Biochemist: The target is sarcosine oxidase subunit gamma from Rothia kristinae.

Target sequence: MNTLPTLIPTPERHSPGGQYAALLESSRGERVSLRELPFLPMTALLLDPCSTAGAAVEWALGVELPRRVGAVGGSATGQAKDGEVSVLWISPEEFLVTRTRPAEPSAPQALTERIAQALAAVRTEDSDDLAADVGSQRTVLELAGPLAREVLRQGITHDLHDRAFLVGRAVSCLLDTVPVILWRTGDQQWRLLPRSSFTGYVVTWCAAAMQEHLEA

Starting minibinder: MRVEDLRRMSNEEKKDIFRDILESLGAENADIYMDFLEFALSKGKTDIAIDFIDKKGWLEAYNRQ

Computed backbone of the complex, before any changes:
């Protein structure tokens, strides 16, 4: 270990967006800005939300699991003032649970462990559930400002009009050719949750799409 | 006692019988199980609560006493 930093470009203890810090810094403007929200705990759930396992997760988290496309349980805005956790609907039996604040360094998997304990407590012979820590497998990028929707429209074909995409909704879609979760967290605030391996593509795409609006 | 009998009880009666079942069987972690069962009843998930007691084998064990 302990090679010079310039010899191995490895983002070992950094967020997926850490390698793009310079590009993220230059992608900050009055009308649209891009930043990373790193280190939010995330737990993937595979379970029937109407089952005993679903009830156990609701019991552990104090929030309802969403039942339909676009729904977010708990903190629909992803902000701590609206709750400690958000539950994003991914598919009928797949959910992403995230904390609204970064993990304590001493307990990086506390969210997943809490969920797993509740699932274990209620497990029966028919149980078909899985909870897994995926905090290292995704990141959160926030695109914010009055022109954020216009930037997203360059690569997302989903209808982003206010009536079609309410604040508090999160959907799986493509940004250009790359899968992301798109989450509207405020009137002019959008989160993109790509898998970690696609972070560079998404940051670069966003920075390029924003460029005309940064120069006003 | 059968699952059908439990379904006919009020939620207060269900809580009492669930507690009696767990206590009479000497279940470890009975407090945790009761907390979950009461949560489930409070959310109208009565079938989940009853199914849980049944699938754990606790109703059958209780009936044997």
């Amino acid at each position: 270990m302990n090679t010079l930093p310039t010899l191995i470009p490895t983002p070992e203890r950094h967020s997926p967006g850490g390698q793009y810090a310079a590009l993220l810094e230059s992608s900050r403007g009055e009308r649209v800005s891009l930043r990373e929200l790193p280190f939010l705990p995330m737990t993937a759930l595979l379970l029937d939300p109407c089952s005993t396992a679903g009830a156990a997760v609701e019991w552990a988290l104090g929030v309802e699991l969403p039942r339909r496309v676009g729904a977010v349980g708990g903190s629909a805005t992803g902000q701590a003032k609206d709750g400690e956790v958000s539950v994003l609907w991914i598919s009928p039996e797949e959910f992403l649970v995230t904390r609204t604040r970064p993990a304590e360094p001493s307990a990086p998997q506390a969210l997943t462990e809490r969920i797993a304990q509740a699932l274990a407590a209620v497990r029966t012979e028919d149980s078909d559930d899985l909870a897994a820590d995926v905090g290292s497998q995704r990141t959160v990028l926030e695109l914010a400002g009055p022109l954020a929707r216009e930037v997203l429209r360059q690569g997302i074909t989903h209808d982003l009009h206010d009536r079609a995409f309410l604040v508090g909704r999160a959907v799986s879609c493509l940004l250009d050719t790359v899968p992301v979760i798109l989450w509207r967290t405020g009137d002019q605030q959008w989160r993109l949750l790509p898998r970690s391996s696609f972070t560079g593509y998404v940051v670069t795409w966003c920075a390029a799409a924003m460029q005309e609006h940064l120069e006003a | 006692m059968r699952v059908e009998d439990l379904r006919r009880m009020s939620n207060e009666e269900k809580k009492d019988i669930f507690r009696d079942i767990l206590e009479s069987l000497g279940a470890e972690n009975a407090d945790i199980y009761m907390d979950f069962l009461e949560f489930a009843l409070s959310k109208g998930k009565t079938d989940i609560a009853i199914d849980f007691i049944d699938k754990k084998g606790w109703l059958e064990a209780y009936n044997r006493q």

Structural biologist: All structures and binding outcomes here are computer predictions, not measurements.

Biochemist: What does the first trial, F39Y+K55R, do to the binder?

Structural biologist: It ranks worse, so the starting design remains the template. Y39 lies against target E58 and W59, just as F39 does. R55 keeps the salt bridge to target D126 and adds a hydrogen bond to T124, but loses lysine's packing against both, which may be the cost.

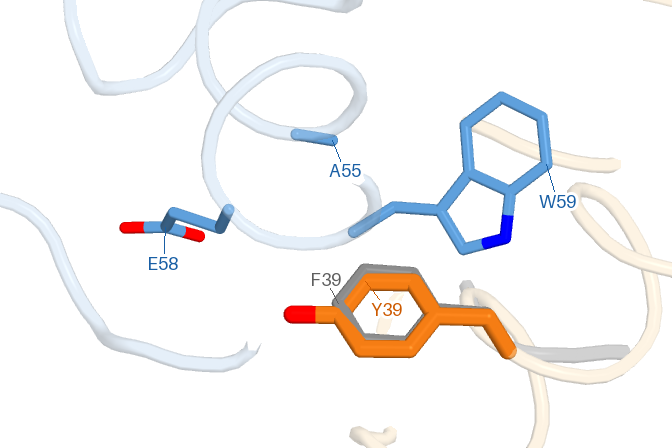
F39Y, with the old side chain gray, the new one orange, and target A55, E58 and W59 blue. Only one of the repeated predictions is pictured each time, with dashes for its possible hydrogen bonds; the discussion ignores those that don't recur across predictions.

Biochemist: And Y33M+F52Y?

Structural biologist: The modelled interface deteriorates. Either residue at 33 only grazes target A121. Y52 keeps target V122 and hydrogen-bonds to the A121 backbone, but leaves T124. That polar bond may not repay the lost packing.

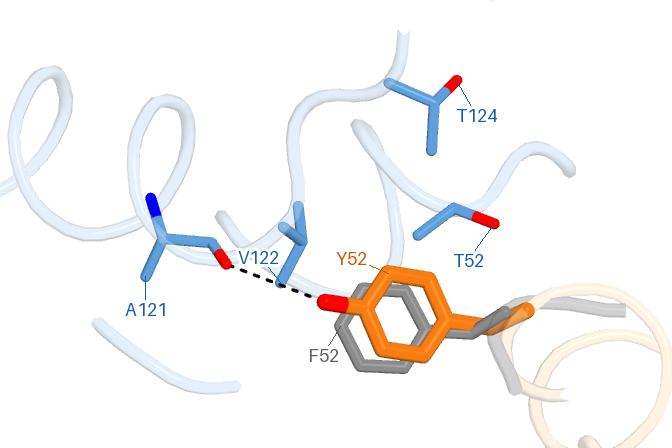
F52Y beside target T52, A121, V122 and T124.

Biochemist: What about F52W+K55E?

Structural biologist: It comes out behind in the prediction. W52 rests on target T52 and V122 and hydrogen-bonds to the V122 backbone. However, E55 forfeits the salt bridge to target D126, a plausible penalty for reversing the charge, and binder I48 loses target S51.

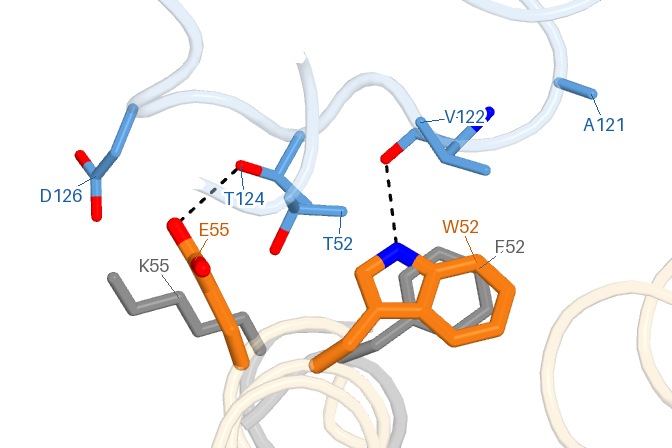
F52W+K55E with target T52, A121, V122, T124 and D126.

Biochemist: How does D35G+F39Y fare?

Structural biologist: It ranks far worse. D35 hydrogen-bonds to target W59 and leans against it, whereas glycine hardly reaches it and may loosen helix 3. Binder I32 also loses W59, and I48 loses target S51. Y39 retains its contacts, so I suspect the glycine.

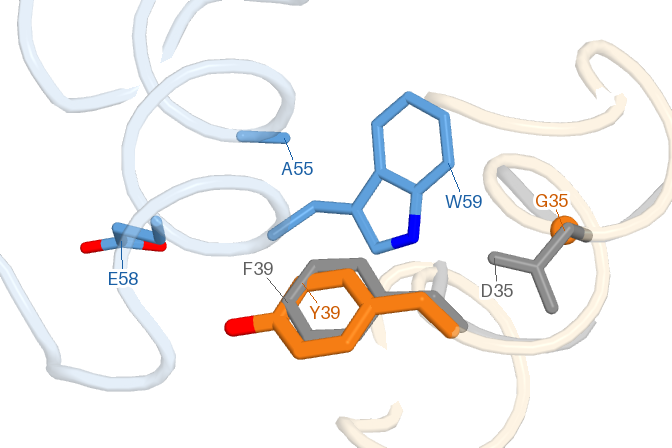
D35G+F39Y near target A55, E58 and W59.

Biochemist: And V3I+A40L?

Structural biologist: The modelled interface improves, and this becomes the template. Position 3, in helix 1, has no persistent target contact. L40 just brushes target A55, while binder I48 loses target S51 and A55. These contacts don't explain the gain.

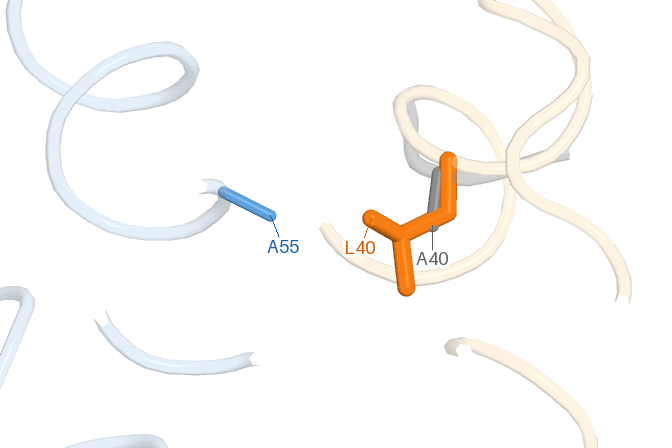
A40L beside target A55.

Biochemist: What happens with I32D+F36A?

Structural biologist: It is predicted to be strongly deleterious, with no reliable placement on the target. In the template, I32 touches target W59, and F36 nestles among target T52, A55, A56, W59 and V122. Removing that ring and putting a charge nearby probably both suit this largely nonpolar patch poorly.

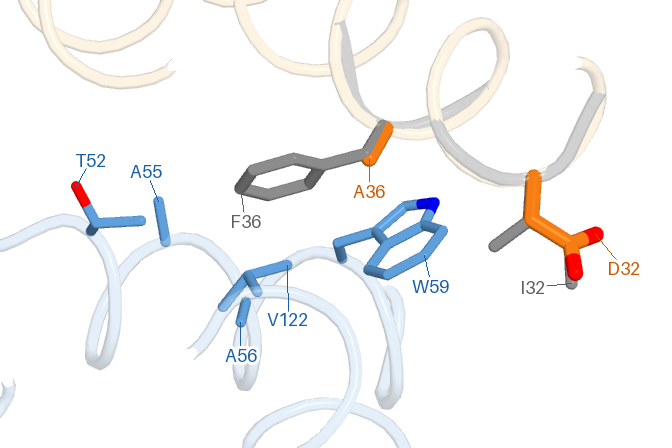
I32D+F36A overlaid on the template's pose, with target T52, A55, A56, W59 and V122.

Biochemist: And R7Y+L37F?

Structural biologist: It is far inferior by the score. Neither position steadily touches the target, before or after, and binder F52 even gains target T52. The contacts offer no explanation, though the new rings might disturb the binder's fold.

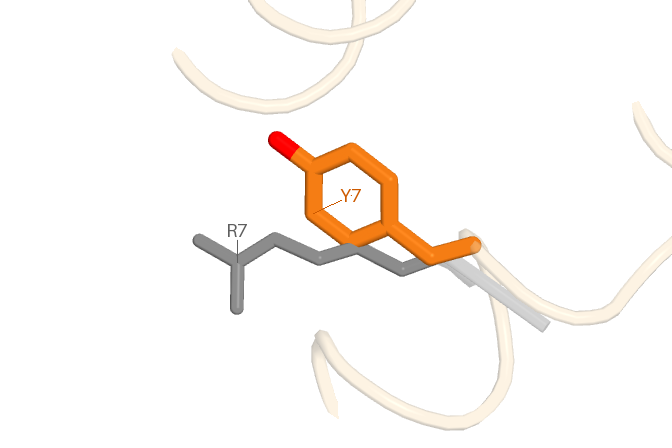
R7Y, with no target residue close enough to draw.

Biochemist: How about D35H+F36M?

Structural biologist: It ranks far worse, and its docking is uncertain. The pair replaces both the hydrogen-bond partner of target W59 and the ring between W59 and V122. Methionine is hydrophobic, but may not fill that space as a flat ring does.

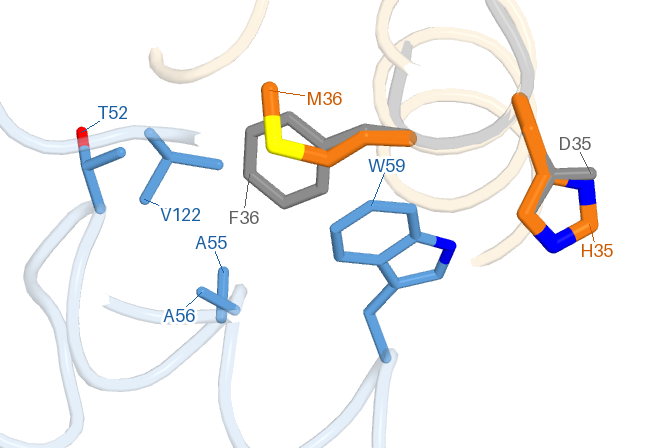
D35H+F36M overlaid on the template's pose, with target T52, A55, A56, W59 and V122.

Biochemist: What does F36E+F39L give?

Structural biologist: The modelled interface deteriorates sharply, leaving no trustworthy arrangement. Both rings that meet target W59 are gone, and burying glutamate in their nonpolar surroundings is probably costly.

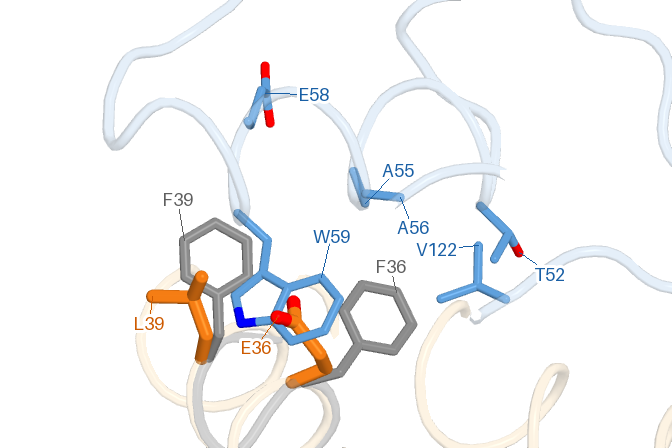
F36E+F39L overlaid on the template's pose, with target residues including E58, W59 and V122.

Biochemist: And K45P+F52P?

Structural biologist: It comes out far behind in the prediction, again without a dependable placement. The loop residue K45 normally forms a salt bridge with target E58, and F52 covers target V122. Proline supplies neither charge nor aromatic ring, and may also break helix 4.

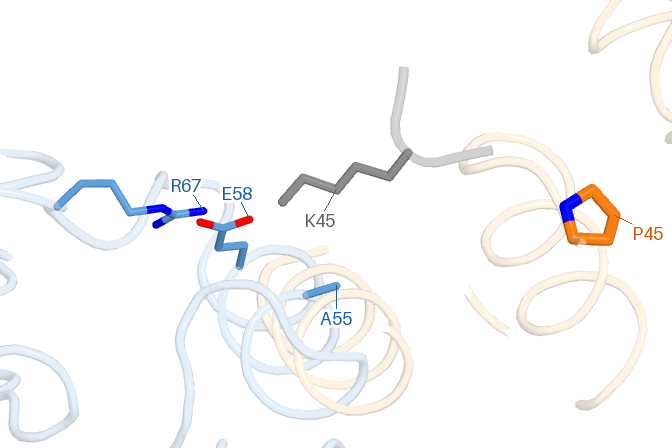
K45P overlaid on the template's pose, with target A55, E58 and R67.

Biochemist: What about K14L+I32M?

Structural biologist: It ranks better, and both substitutions join the template. M32 keeps target W59 and also reaches A121, plausibly because methionine is longer and more flexible. Binder Y33 gains a hydrogen bond to the A121 backbone. Position 14, in helix 2, makes no lasting target contact, but could contribute indirectly.

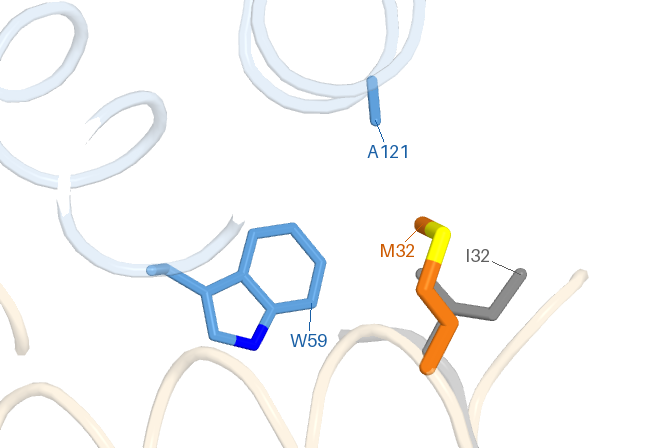
I32M with target W59 and A121.

Biochemist: How does A27V+L40M fare?

Structural biologist: It is predicted to be beneficial and becomes the template. M40 settles against target A55, which leucine only skims; a flexible chain may fit that small nonpolar residue better. Binder K55 and K56 gain packing against target D126 and T124, respectively. Loop position 27 has no stable target contact, though its share cannot be separated.

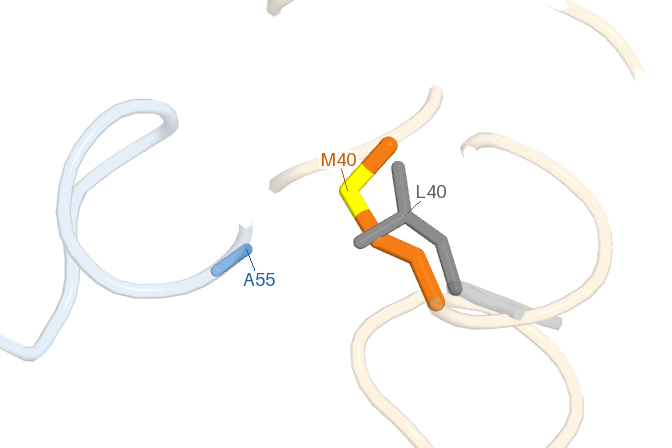
L40M beside target A55.

Biochemist: And Y33L+T46I?

Structural biologist: It is inferior by the score. Leucine has no hydroxyl, and the hydrogen bond to the backbone of target A121 disappears. That seems the likelier cause, since neither residue at 46 consistently meets the target.

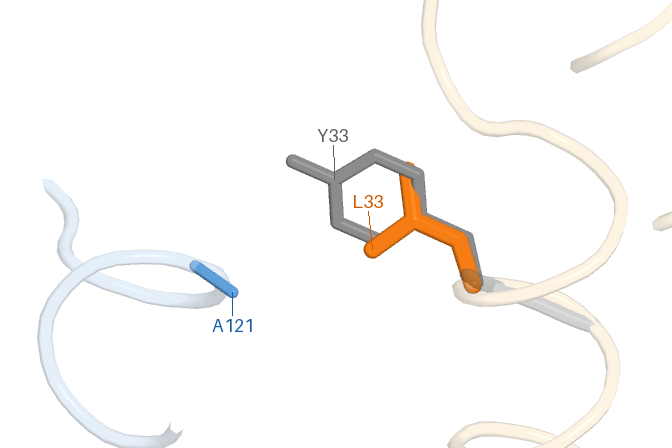
Y33L beside target A121.

Biochemist: What happens with M32I+D54E?

Structural biologist: It ranks worse. Restoring isoleucine keeps target W59 but gives up A121, while position 54 makes no regular target contact either way. This fits the idea that methionine's reach matters.

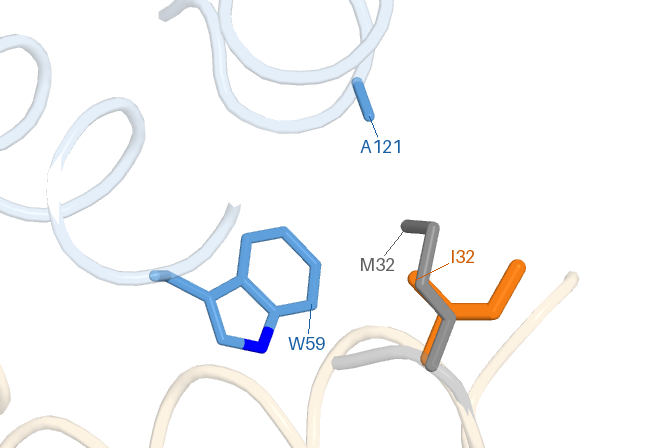
M32I with target W59 and A121.

Biochemist: And M32I+Y33L?

Structural biologist: It comes out behind in the prediction. Target A121 loses both the packing from M32 and the hydrogen bond from Y33, again suggesting that it is worth holding.

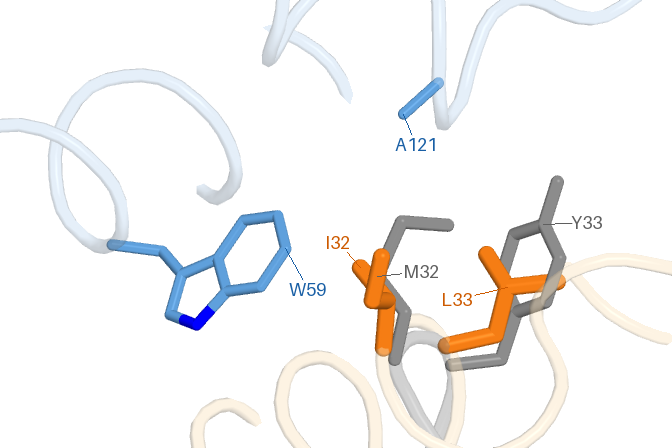
M32I+Y33L with target W59 and A121.

Biochemist: How about K45E+K55E?

Structural biologist: It is predicted to be strongly deleterious. The salt bridges to target E58 and D126 both vanish, and E45 puts a negative charge close to E58. Binder I48 also loses target T52, and K56 loses target T124. Acidic side chains appear ill suited to these acidic sites.

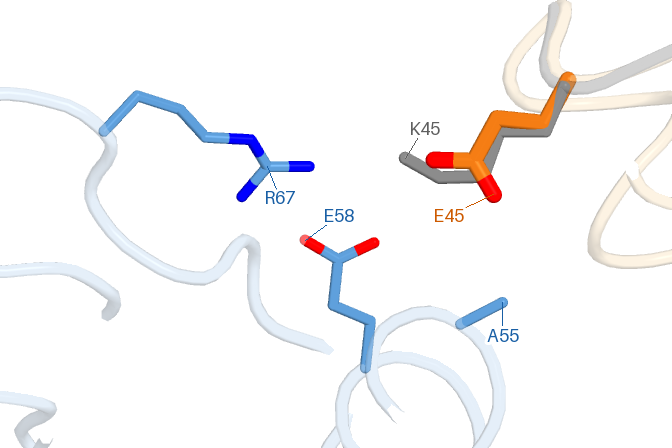
K45E near target A55, E58 and R67.

Biochemist: What does I48V+F52E give?

Structural biologist: The modelled interface deteriorates greatly. I48 spans target C50, S51 and T52, but the shorter valine keeps only T52. Binder E52 trades the ring's packing on target T52 and V122 for a hydrogen bond to T52. Binder K55 loses target D126 and K56 loses target T124, suggesting that helix 4 loosens as a whole.

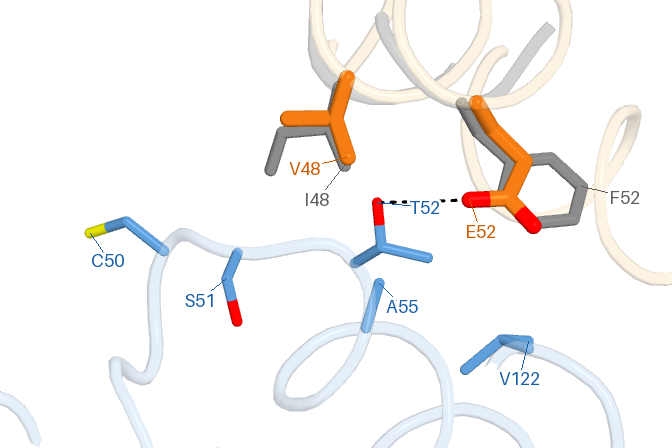
I48V+F52E with target C50, S51, T52, A55 and V122.

Biochemist: Which design is best overall?

Structural biologist: The template carrying V3I+K14L+A27V+I32M+A40M, which ranks far better than the start and has a confidently predicted interface.

Its sequence: MRIEDLRRMSNEELKDIFRDILESLGVENADMYMDFLEFMLSKGKTDIAIDFIDKKGWLEAYNRQ

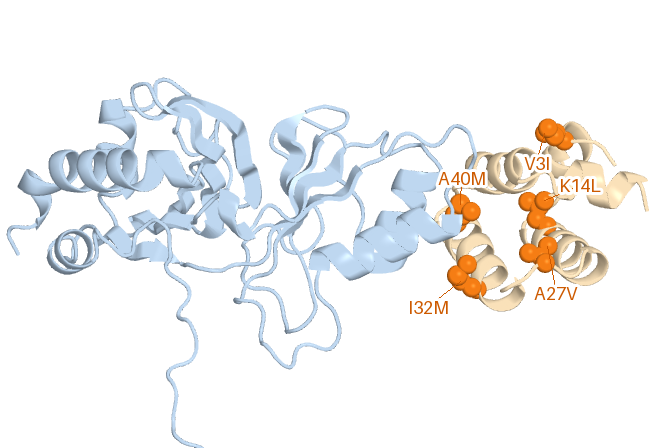
The whole final complex, with the target pale blue, the binder pale orange, and side chains that differ from the start as orange spheres.

Biochemist: So what does this target want from a binder?

Structural biologist: The predictions favor a hydrophobic center on helix 3, with F36 among target A55, A56, W59 and V122, and F39 against E58 and W59. Around it, they favor flexible methionines at binder positions 32 and 40, reaching target A121 and A55, and hydrogen bonds from binder Y33 and D35 to the target's A121 backbone and W59.

On helix 4, they favor bulky nonpolar I48 and F52 over target T52 and its neighbors. Binder lysines 45 and 55 pair with target E58 and D126, while K56, never substituted, hydrogen-bonds to the backbone of target R123.

They disfavor acids at binder positions 32, 36, 45, 52 and 55, glycine or proline in the contacting helices, and replacing the interface phenylalanines, even with other aromatics. Every trial pairs two substitutions, so each preference at a single position remains an inference.